The target is a histidine triad (HIT) protein with the sequence: MELNGTLLVKRQEEWAHWLAHPHENPLLSRDEFAGGEVLLENELCVYTQDARYADGLPHAGLIVTKRACQSVFDLTPAEVLAVHELLAEVRLHLEASVRPDGYTIGWNVFPAGGAHIPQVHLHVIPRWNTDAAAGAGLRFFLKAAAQAAERRRGHEAAAPAPPSRPPEVSP

The starting binder is a 117-residue nanobody (VHH) with the sequence: QVQLAESGGGLVQPGGSLRLSCSASGGIDGFKRMGWYRQAPGKQRELVASIYPRTPGQTNYADSVKGRFTISRDNVEKRVYLEMNNLKPEDTAVYYCNAIKLNEAYWGQGTQVTVSS

The predicted pose of the binder on its target:
């Protein structure tokens, strides 16, 4: 169900919600509502991990700018440098603690790109040779998700057509 | 050649306190970040606390130690401290001072902290 367009609508709704409630944005708050452990920071950025999501992506974390900023395209040159400098320290930290064999590092930008919170954050995902999906990168996962969505549409097309409904109003 | 030296470890009863100290040959002024890691037997090394020494200094703590541990930097003594209060058996570990300069990590040899129950 999630890969047949429902996820995009959810991301769009989450994005709109946080735009309307910026003072409650968990990526701009350091209280218990922020949802993560802040491990490192520098002048312009923090590095955080959220153990609540560890089952599927152990030790995955985020580098988040301190300034409210929606996307990587809006970063100042100083912020670009600060992200990279903190990323280098994050690598040293992860090497000292859990010794990854590799990393998936990236930005989800806007709802179509998978973003659900309008605050720029860099995903830093350590990977190990022993992971079941080791060797699979961003392109592989995107293709696999698209293939799964096509199979789900095929099942729905084989079922009796539902009654027509009025068009939904979109933002 | 940067050499980090820890002191202040030892045996303490649950609920007790210790203060760890770290110094560096040549002083601490050149480090971008200093901190403390710990490693218990059979466990991964974990970050306990870090200090980013810009003014004002910024500190970060593992959730397991928040409210009980305090990291600080003394610019007169040229030392970084870890004040550990309300110690628990789960805090038993070797504690390592860590420092970062120019994307290189420097480590002390570690000091044992044992909290006996």
């Amino acid at each position: 169900m999630e890969l047949n367009g429902t996820l995009l609508v959810k991301r769009q709704e989450e994005w709109a919600h946080w735009l309307a409630h910026p003072h409650e944005n968990p990526l701009l708050s350091r209280d218990e509502f922020a949802g993560g452990e802040v491990l490192l920071e520098n002048e312009l950025c923090v590095y955080t991990q959220d153990a609540r999501y560890a089952d599927g992506l152990p030790h995955a974390g985020l580098i988040v700018t301190k300034r409210a900023c929606q996307s990587v395209f809006d970063l100042t040159p100083a912020e670009v440098l600060a992200v990279h400098e903190l990323l280098a320290e994050v690598r040293l930290h992860l090497e000292a603690s859990v010794r990854p064999d590799g990393y998936t590092i990236g930005w989800n930008v806007f709802p179509a790109g998978g973003a659900h919170i309008p605050q720029v954050h860099l995903h830093v995902i350590p990977r190990w040779n022993t992971d079941a999906a080791a060797g699979a990168g961003l392109r592989f996962f995107l293709k696999a998700a698209a293939q799964a969505a096509e199979r789900r549409r095929g099942h729905e097309a084989a079922a009796p057509a539902p009654p027509s409904r009025p068009p939904e109003v979109s933002p | 050649q940067v050499q980090l030296a820890e002191s202040g470890g030892g045996l303490v009863q649950p609920g007790g306190s210790l203060r760890l100290s770290c110094s560096a040959s040549g002083g601490i002024d050149g480090f971008k970040r200093m901190g403390w890691y710990r490693q218990a037997p059979g466990k991964q090394r974990e970050l306990v606390a870090s200090i980013y020494p810009r003014t004002p200094g910024q500190t970060n703590y593992a959730d397991s130690v928040k409210g009980r541990f305090t990291i600080s930097r003394d610019n007169v003594e040229k030392r970084v401290y870890l004040e550990m209060n309300n110690l628990k058996p789960e805090d038993t570990a070797v504690y390592y001072c860590n420092a970062i300069k120019l994307n290189e990590a420097y480590w002390g040899q570690g000091t044992q902290v044992t909290v006996s129950s």

The site comprises a target strand running from E37 to N42, the loop residue E43, and a helix face that includes E89, L92, H93 and A96. It mixes acidic side chains with exposed leucines. In the starting model, binder R33 (CDR1) spans strand and helix, lying against target L40, hydrogen bonding to the E41 backbone and forming a salt bridge with E89. Binder Y52 and Q58 (CDR2) rest on target N42 and E41, respectively, and binder I100 (CDR3) meets target E89 and L92. The binder framework also takes part, through Y37, L47, N60, D63 and W107.

All structures and binding outcomes here are computed, and none comes from measurement. Numbering is sequential along each chain and follows no antibody scheme. Mutations are always in the binder, and each variant is built on and compared with the current lead, initially the starting design.

As for Y52->L, the binder is predicted to end up binding far worse. The CDR2 tyrosine lies against target N42, and with leucine in its place the nanobody cannot be positioned reliably. Losing a broad aromatic surface may matter in this background, although there are no new contacts from which to judge. The starting design remains the lead.

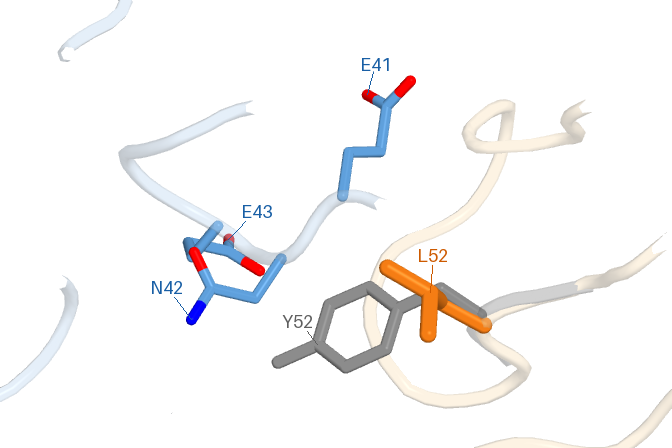
Y52->L is overlaid on the earlier pose near target E41, N42 and E43, with the old side chain in gray, the new one in orange and target residues in blue. Each close-up shows one of several predicted models, with close polar atoms joined by dashes; a bond that most other predictions lack is treated as absent in the text.

The K32->R/P56->G/Q58->I/I100->V variant is expected to lose much of its affinity for the target. In the lead, binder K32 only grazes target E85 and E89, and binder P56 has no stable contact. Binder Q58 and I100 sit on the strand and helix. Valine offers the helix less surface and glycine may loosen CDR2, but the variant yields no dependable complex and the causes cannot be separated.

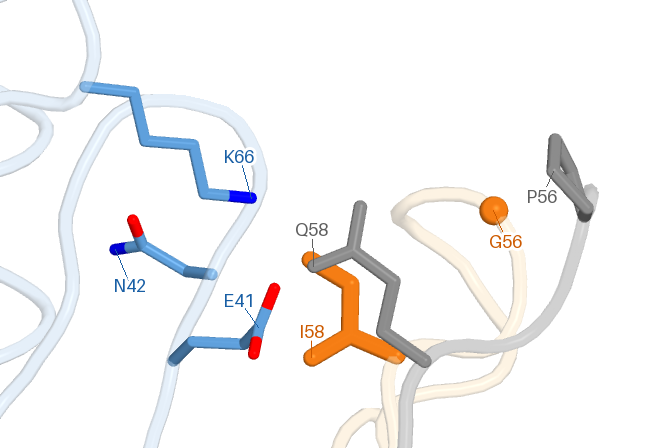
Q58->I and P56->G are overlaid on the earlier pose, with target E41, N42 and K66.

Introducing Y52->G/R54->H/Q58->R/N103->Q is predicted to lower binding sharply. Glycine removes the side chain that covers target N42, and arginine replaces the glutamine on target E41. Binder R54 and N103 are marginal in the lead, the former near target E43 and the latter near target A88 and L92. Although arginine could in principle pair with the glutamate, no trustworthy binding mode emerges to support this.

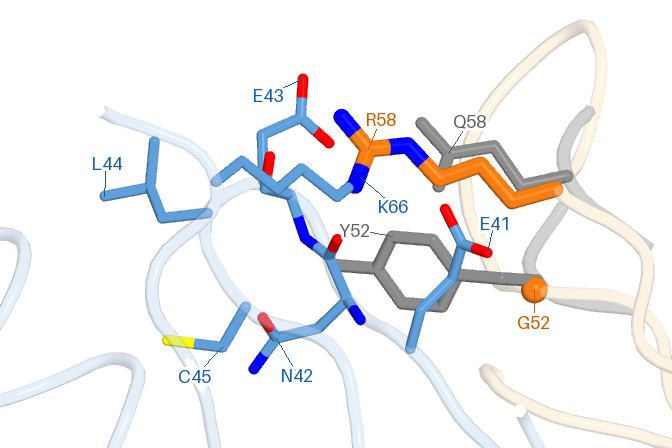
Q58->R and Y52->G are overlaid on the earlier pose, with target E41 to C45 and K66.

Computationally, the binder carrying Y52->N/Q58->R/T59->N/N103->I binds very unfavorably compared with the current lead. The side chains facing target N42 and E41 change again, as do binder T59, which skims target E41, and binder N103 at the edge of the helix. Isoleucine might seem suited to the nonpolar target A88 and L92, but the placement is too uncertain to show any such contact.

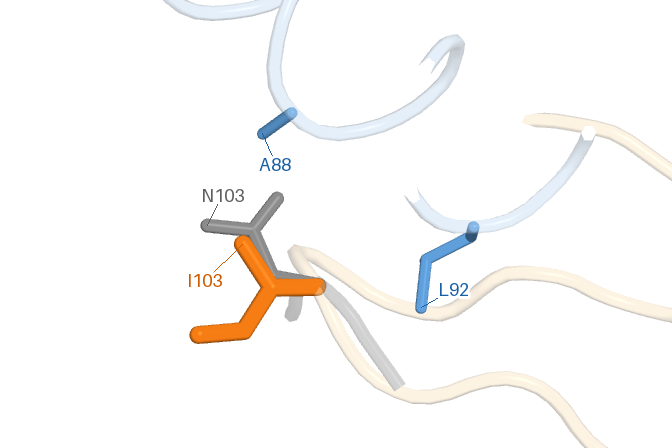
N103->I is overlaid on the earlier pose beside target A88 and L92.

As for Q58->I alone, the modelled binder ends up binding better. Glutamine at this CDR2 position rests on target E41, whereas isoleucine covers both E41 and N42. A branched, nonpolar side chain probably fits the carbon-bearing parts of these residues more closely and costs less to remove from water. The mutation was also in an earlier rejected set, which shows that a combination can conceal a useful change. This variant becomes the current lead.

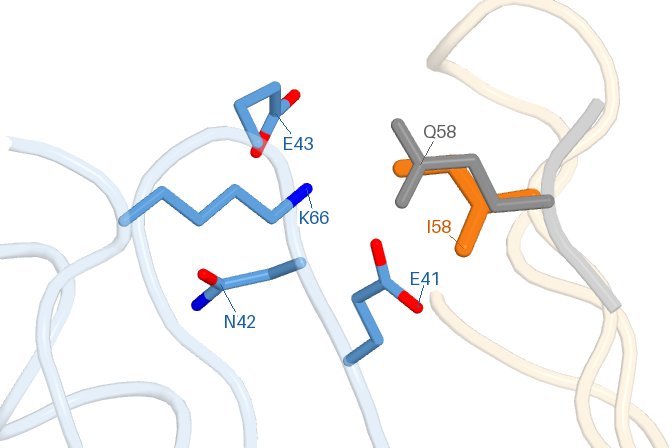
Q58->I is shown with target E41, N42, E43 and K66.

The R33->Y/S50->G/Y52->W/I100->S variant is predicted to lose a great deal of affinity. Tyrosine cannot reproduce the salt bridge from binder R33 to target E89, and serine offers little of the surface that binder I100 presents to target E89 and L92. Tryptophan adds bulk at target N42, while binder S50 has only glancing contacts to lose. No reliable complex forms in the model, so the contribution of each mutation is unknown.

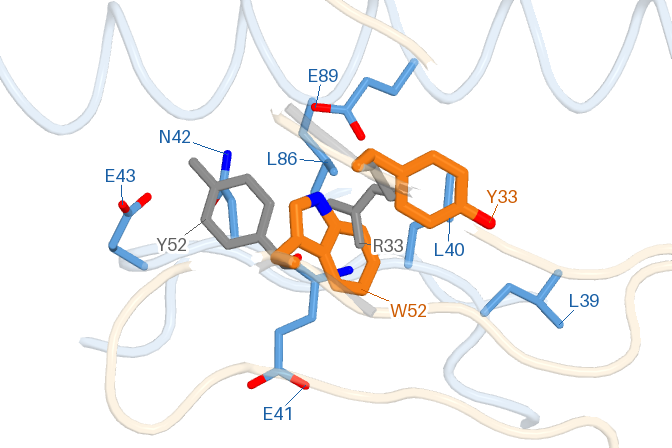
Y52->W and R33->Y are overlaid on the earlier pose, with target L39 to E43, L86 and E89.

Introducing K32->R is expected to lower binding to the target. In the current lead, this CDR1 lysine lies against target E89 and forms a salt bridge with it. Arginine does the same, so the contacts do not explain the decline. The lead is unchanged.

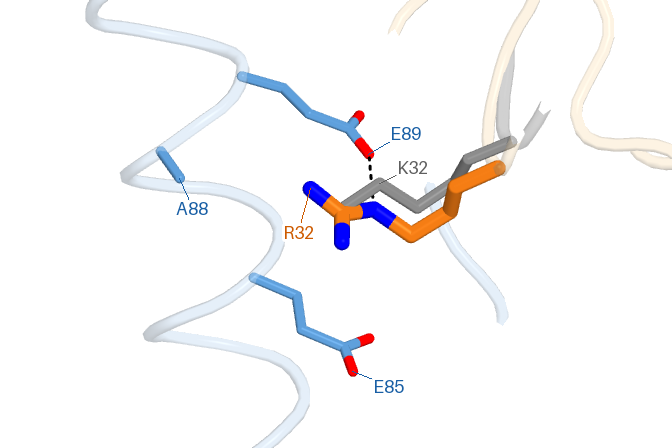
K32->R is shown with target E85, A88 and E89.

Computationally, the binder carrying P56->S binds far less favorably than the current lead. The proline has no persistent contact with the target, yet the serine variant cannot be placed with confidence. Proline restricts the backbone and may hold CDR2 in a useful shape, an inference consistent with the earlier set containing P56->G.

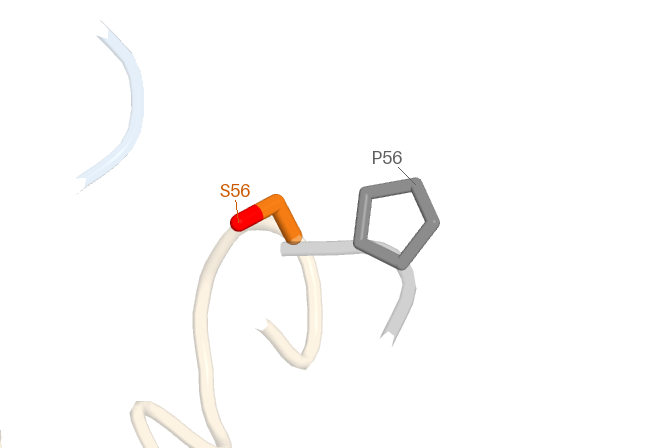
P56->S is shown with no target residue close enough to be drawn.

As for Y52->L/G57->S/E104->S/A105->Q, the binder is predicted to end up binding better. In CDR3, Q105 keeps the contact that alanine makes with target L92 and adds a hydrogen bond to its backbone. Binder L52 still meets target N42, and binder I58 now also reaches target E43. Binder S57 has no lasting contact and S104 remains peripheral, although removing a glutamate may help near an acidic site.

The new hydrogen bond is a plausible contributor, but no mutation is isolated here. Y52->L, strongly unfavorable in the starting design, is evidently tolerated in this background. All four mutations pass into the new lead alongside Q58->I.

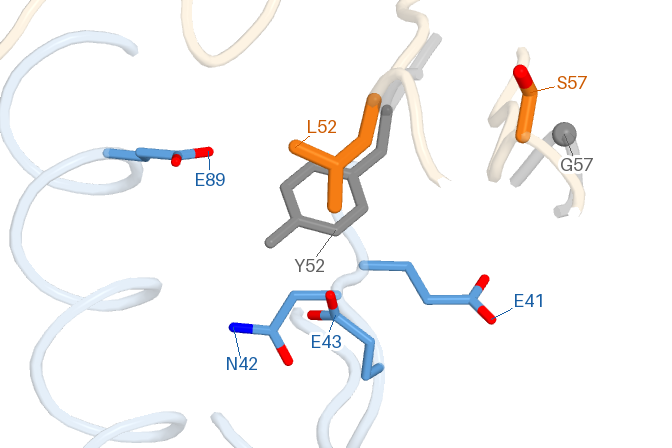
Y52->L and G57->S are shown with target E41, N42, E43 and E89.

The R54->T/I58->H/N103->S/S104->K variant is expected to suffer a large loss of affinity. In the current lead, binder R54 forms a salt bridge with target E43, and binder I58 lies across target E41 to E43. Threonine removes the charge and histidine puts a polar ring in place of the aliphatic group. These CDR2 changes are likelier causes than those at the peripheral CDR3 positions, but no credible complex is available to confirm this.

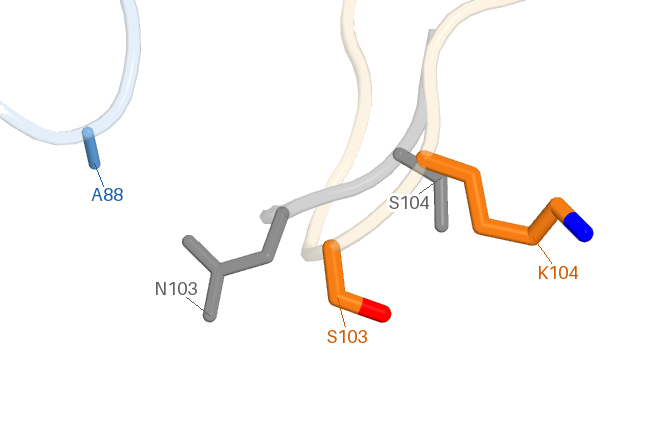
N103->S and S104->K are overlaid on the earlier pose near target A88.

Introducing R54->S/I100->R/S104->F/Q105->G lowers predicted binding substantially. Binder S54 gives up the salt bridge to target E43, while binder G105 loses the hydrogen bond to target L92 and, like F104, hardly reaches that residue. Binder R100 stays on target L92 and hydrogen bonds to the E89 backbone. Elsewhere, binder K32 loses its salt bridge to target E89 and binder L47 leaves target L39. These losses along both strand and helix appear to outweigh the new bond.

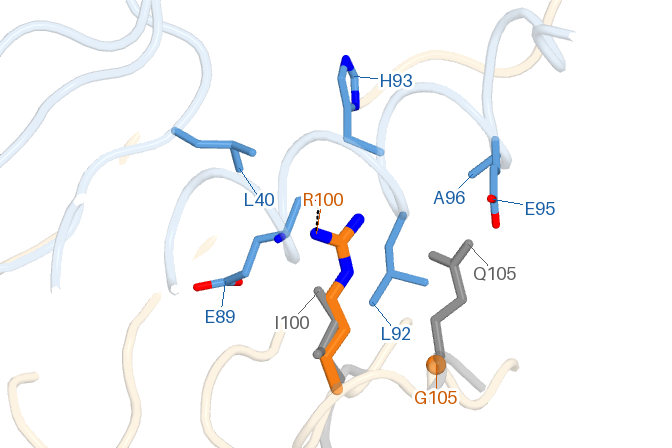
I100->R and Q105->G are shown with target L40, E89, L92, H93, E95 and A96.

Computationally, the binder carrying R33->N/R54->G/I58->V/N103->Q binds much less favorably than the current lead. The arginines that pair with target E89 and E43 are both removed, and valine shortens the side chain lying along the strand. The model finds no convincing arrangement, as might be expected when positive charges are withdrawn from an acidic site, though the other mutations may also contribute.

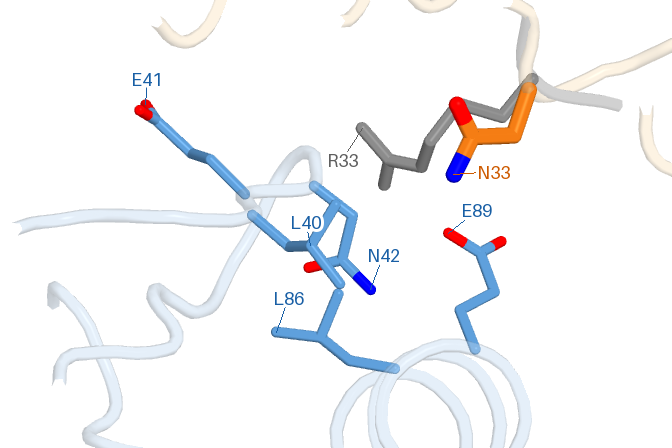
R33->N is overlaid on the earlier pose, with target L40, E41, N42, L86 and E89.

As for R33->K/L52->V/I58->V/S104->G, the modelled binder ends up binding far worse. Lysine keeps the charge but lacks the flat guanidinium group that probably lets binder R33 engage target E89 and the E41 backbone together. The valines offer less reach toward target E41 to E43, and glycine may make CDR3 more flexible. The set looks chemically mild, yet it leaves no well-defined complex.

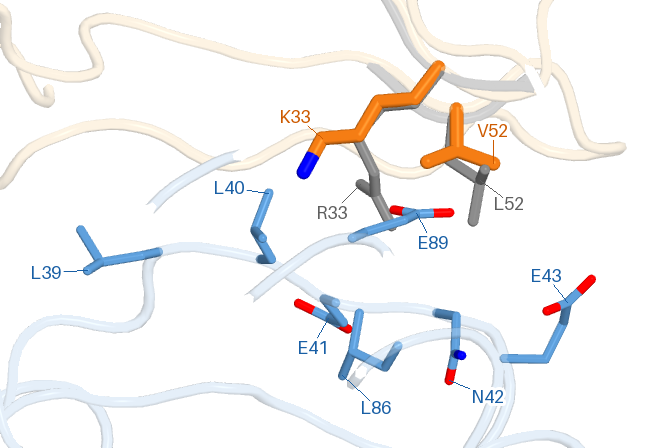
R33->K and L52->V are overlaid on the earlier pose, with target L39 to E43, L86 and E89.

The N103->Q variant is predicted to lose much of the lead's affinity. Asparagine at this CDR3 position only brushes target A88, R91 and L92. Glutamine lies against target E89 and hydrogen bonds to it through its own backbone, and the nanobody shifts on the site. Binder R33 gains a hydrogen bond to target H93, and binder Q44 engages target S97. However, R33 loses its hold on target E89 and the E41 backbone, and the new contacts appear to be a poor exchange for that anchor.

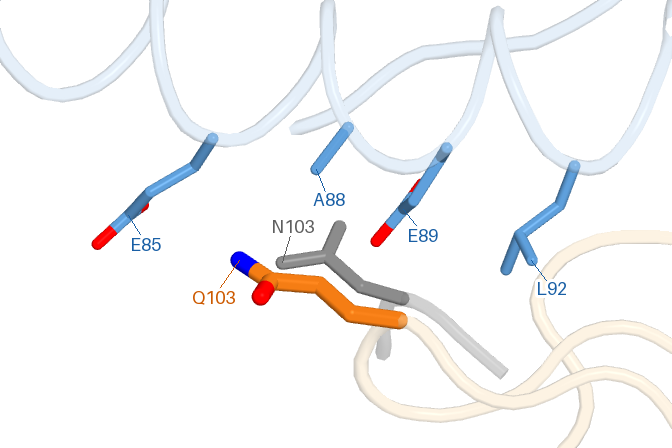
N103->Q is shown with the earlier binder overlaid on the new pose, near target E85, A88, E89 and L92.

Introducing Q105->V is expected to lower binding steeply. The CDR3 glutamine rests on target L92 and hydrogen bonds to its backbone, whereas the valine variant has no reliable placement. Valine is shorter, branched near the backbone and without a polar group, which suggests that reach and hydrogen bonding matter more here than nonpolar character alone.

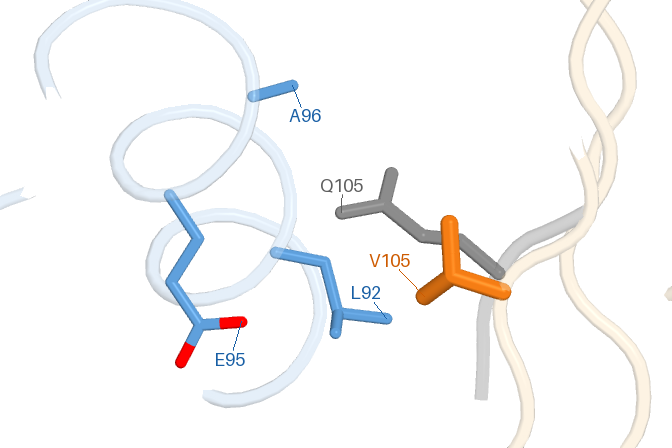
Q105->V is overlaid on the earlier pose beside target L92, E95 and A96.

Computationally, the binder carrying R33->N/R54->Y/N103->G/S104->F binds very poorly compared with the current lead. Neutral residues again replace the arginines paired with target E89 and E43, while the CDR3 mutations affect positions that scarcely meet the helix. Lost charge pairing is a reasonable explanation, but the complex is too uncertain to test it.

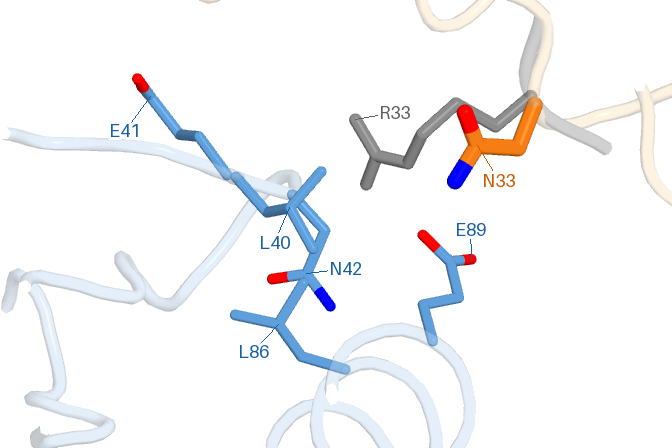
R33->N is overlaid on the earlier pose among target L40, E41, N42, L86 and E89.

As for K32->R/P53->I/L102->D/N103->D, the binder is predicted to end up binding better. Where binder K32 rests on and pairs with target E89, R32 rests on target E85 and forms salt bridges with both E85 and E89. Binder I53 and D102, like their predecessors, make no stable contact, and binder D103 remains at the margin near target R91 and L92. Binder R54 no longer lies against target E43.

The wider charge pairing may help, but K32->R alone was unfavorable in an earlier lead, so any benefit seems to depend on the surrounding sequence. The variant becomes the current lead, with all four mutations retained.

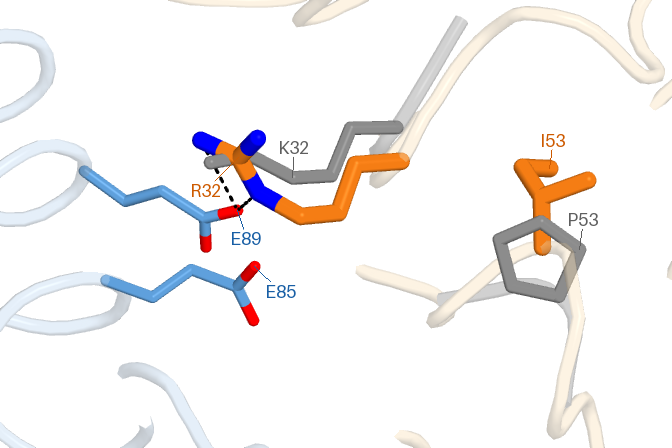
K32->R and P53->I are shown with target E85 and E89.

The R32->K/L52->I/I58->K/D103->E variant is expected to lose affinity by a wide margin. Binder K32 pairs with target E89 but not E85, and binder I52 only grazes target N42, on which leucine rests. Binder K58 gains a salt bridge to target E41 but gives up contact with E43. Binder E103 stays peripheral, binder N60 gains contact with target E41, and binder I100 loses contact with target E89. The added salt bridge apparently does not offset the poorer fit, and the variant is rejected.

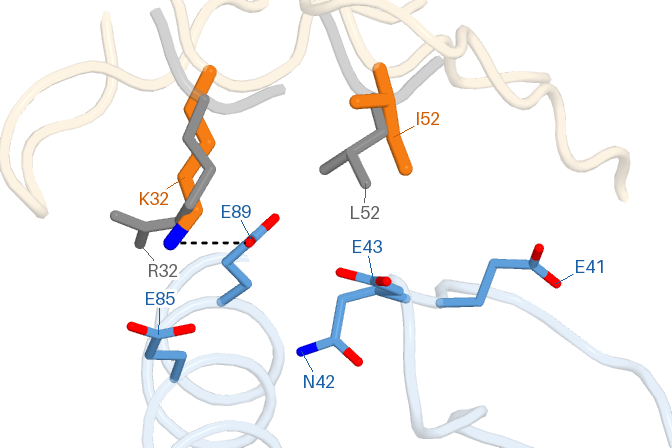
R32->K and L52->I are shown with target E41, N42, E43, E85 and E89.

The best design overall carries K32->R/Y52->L/P53->I/G57->S/Q58->I/L102->D/N103->D/E104->S/A105->Q. It is predicted to bind far better than the starting nanobody, and its interface is modelled with confidence.

Its sequence is: QVQLAESGGGLVQPGGSLRLSCSASGGIDGFRRMGWYRQAPGKQRELVASILIRTPSITNYADSVKGRFTISRDNVEKRVYLEMNNLKPEDTAVYYCNAIKDDSQYWGQGTQVTVSS

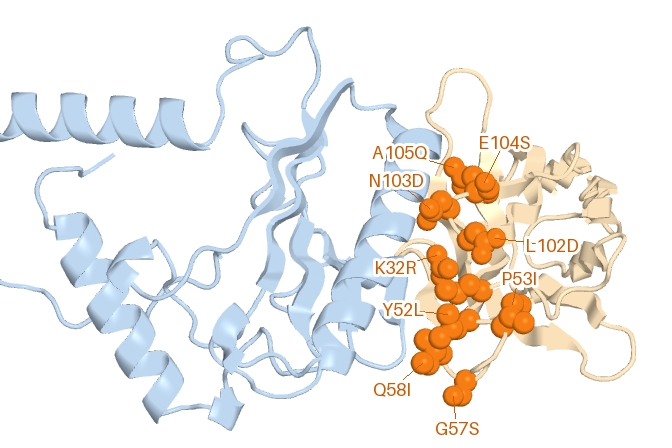
The whole final complex is shown with the target in pale blue, the binder in pale orange and the side chains that differ from the start as orange spheres.

For this target, the predictions favor a binder that brings positive charge to the helix glutamates and lays aliphatic side chains along the strand. Arginine at binder position 33 links target L40, the E41 backbone and E89. Every variant that replaces or displaces it fares far worse, although it is never mutated alone. Arginine at binder position 32 extends the pairing to target E85 in the final background. In CDR2, isoleucine at position 58 is the only individually isolated improvement and finally covers target E41 and E43. Beside it, binder L52 rests on target N42 and binder T55 hydrogen bonds to target E43.

Around target L92, the models favor a nonpolar isoleucine at binder position 100 and a glutamine at 105 that can reach the target backbone. The unmutated framework completes the interface, with binder Y37, L47 and W107 on the patch formed by target L40, H93 and A96, and binder N60 and D63 along the strand. The predictions disfavor serine in place of binder P56, glutamine at 103 and valine at 105, as well as the tested combinations that shrink I100 or replace I58. They also argue against judging a mutation outside its context, since Y52->L and K32->R are each unfavorable alone and both appear in the best design.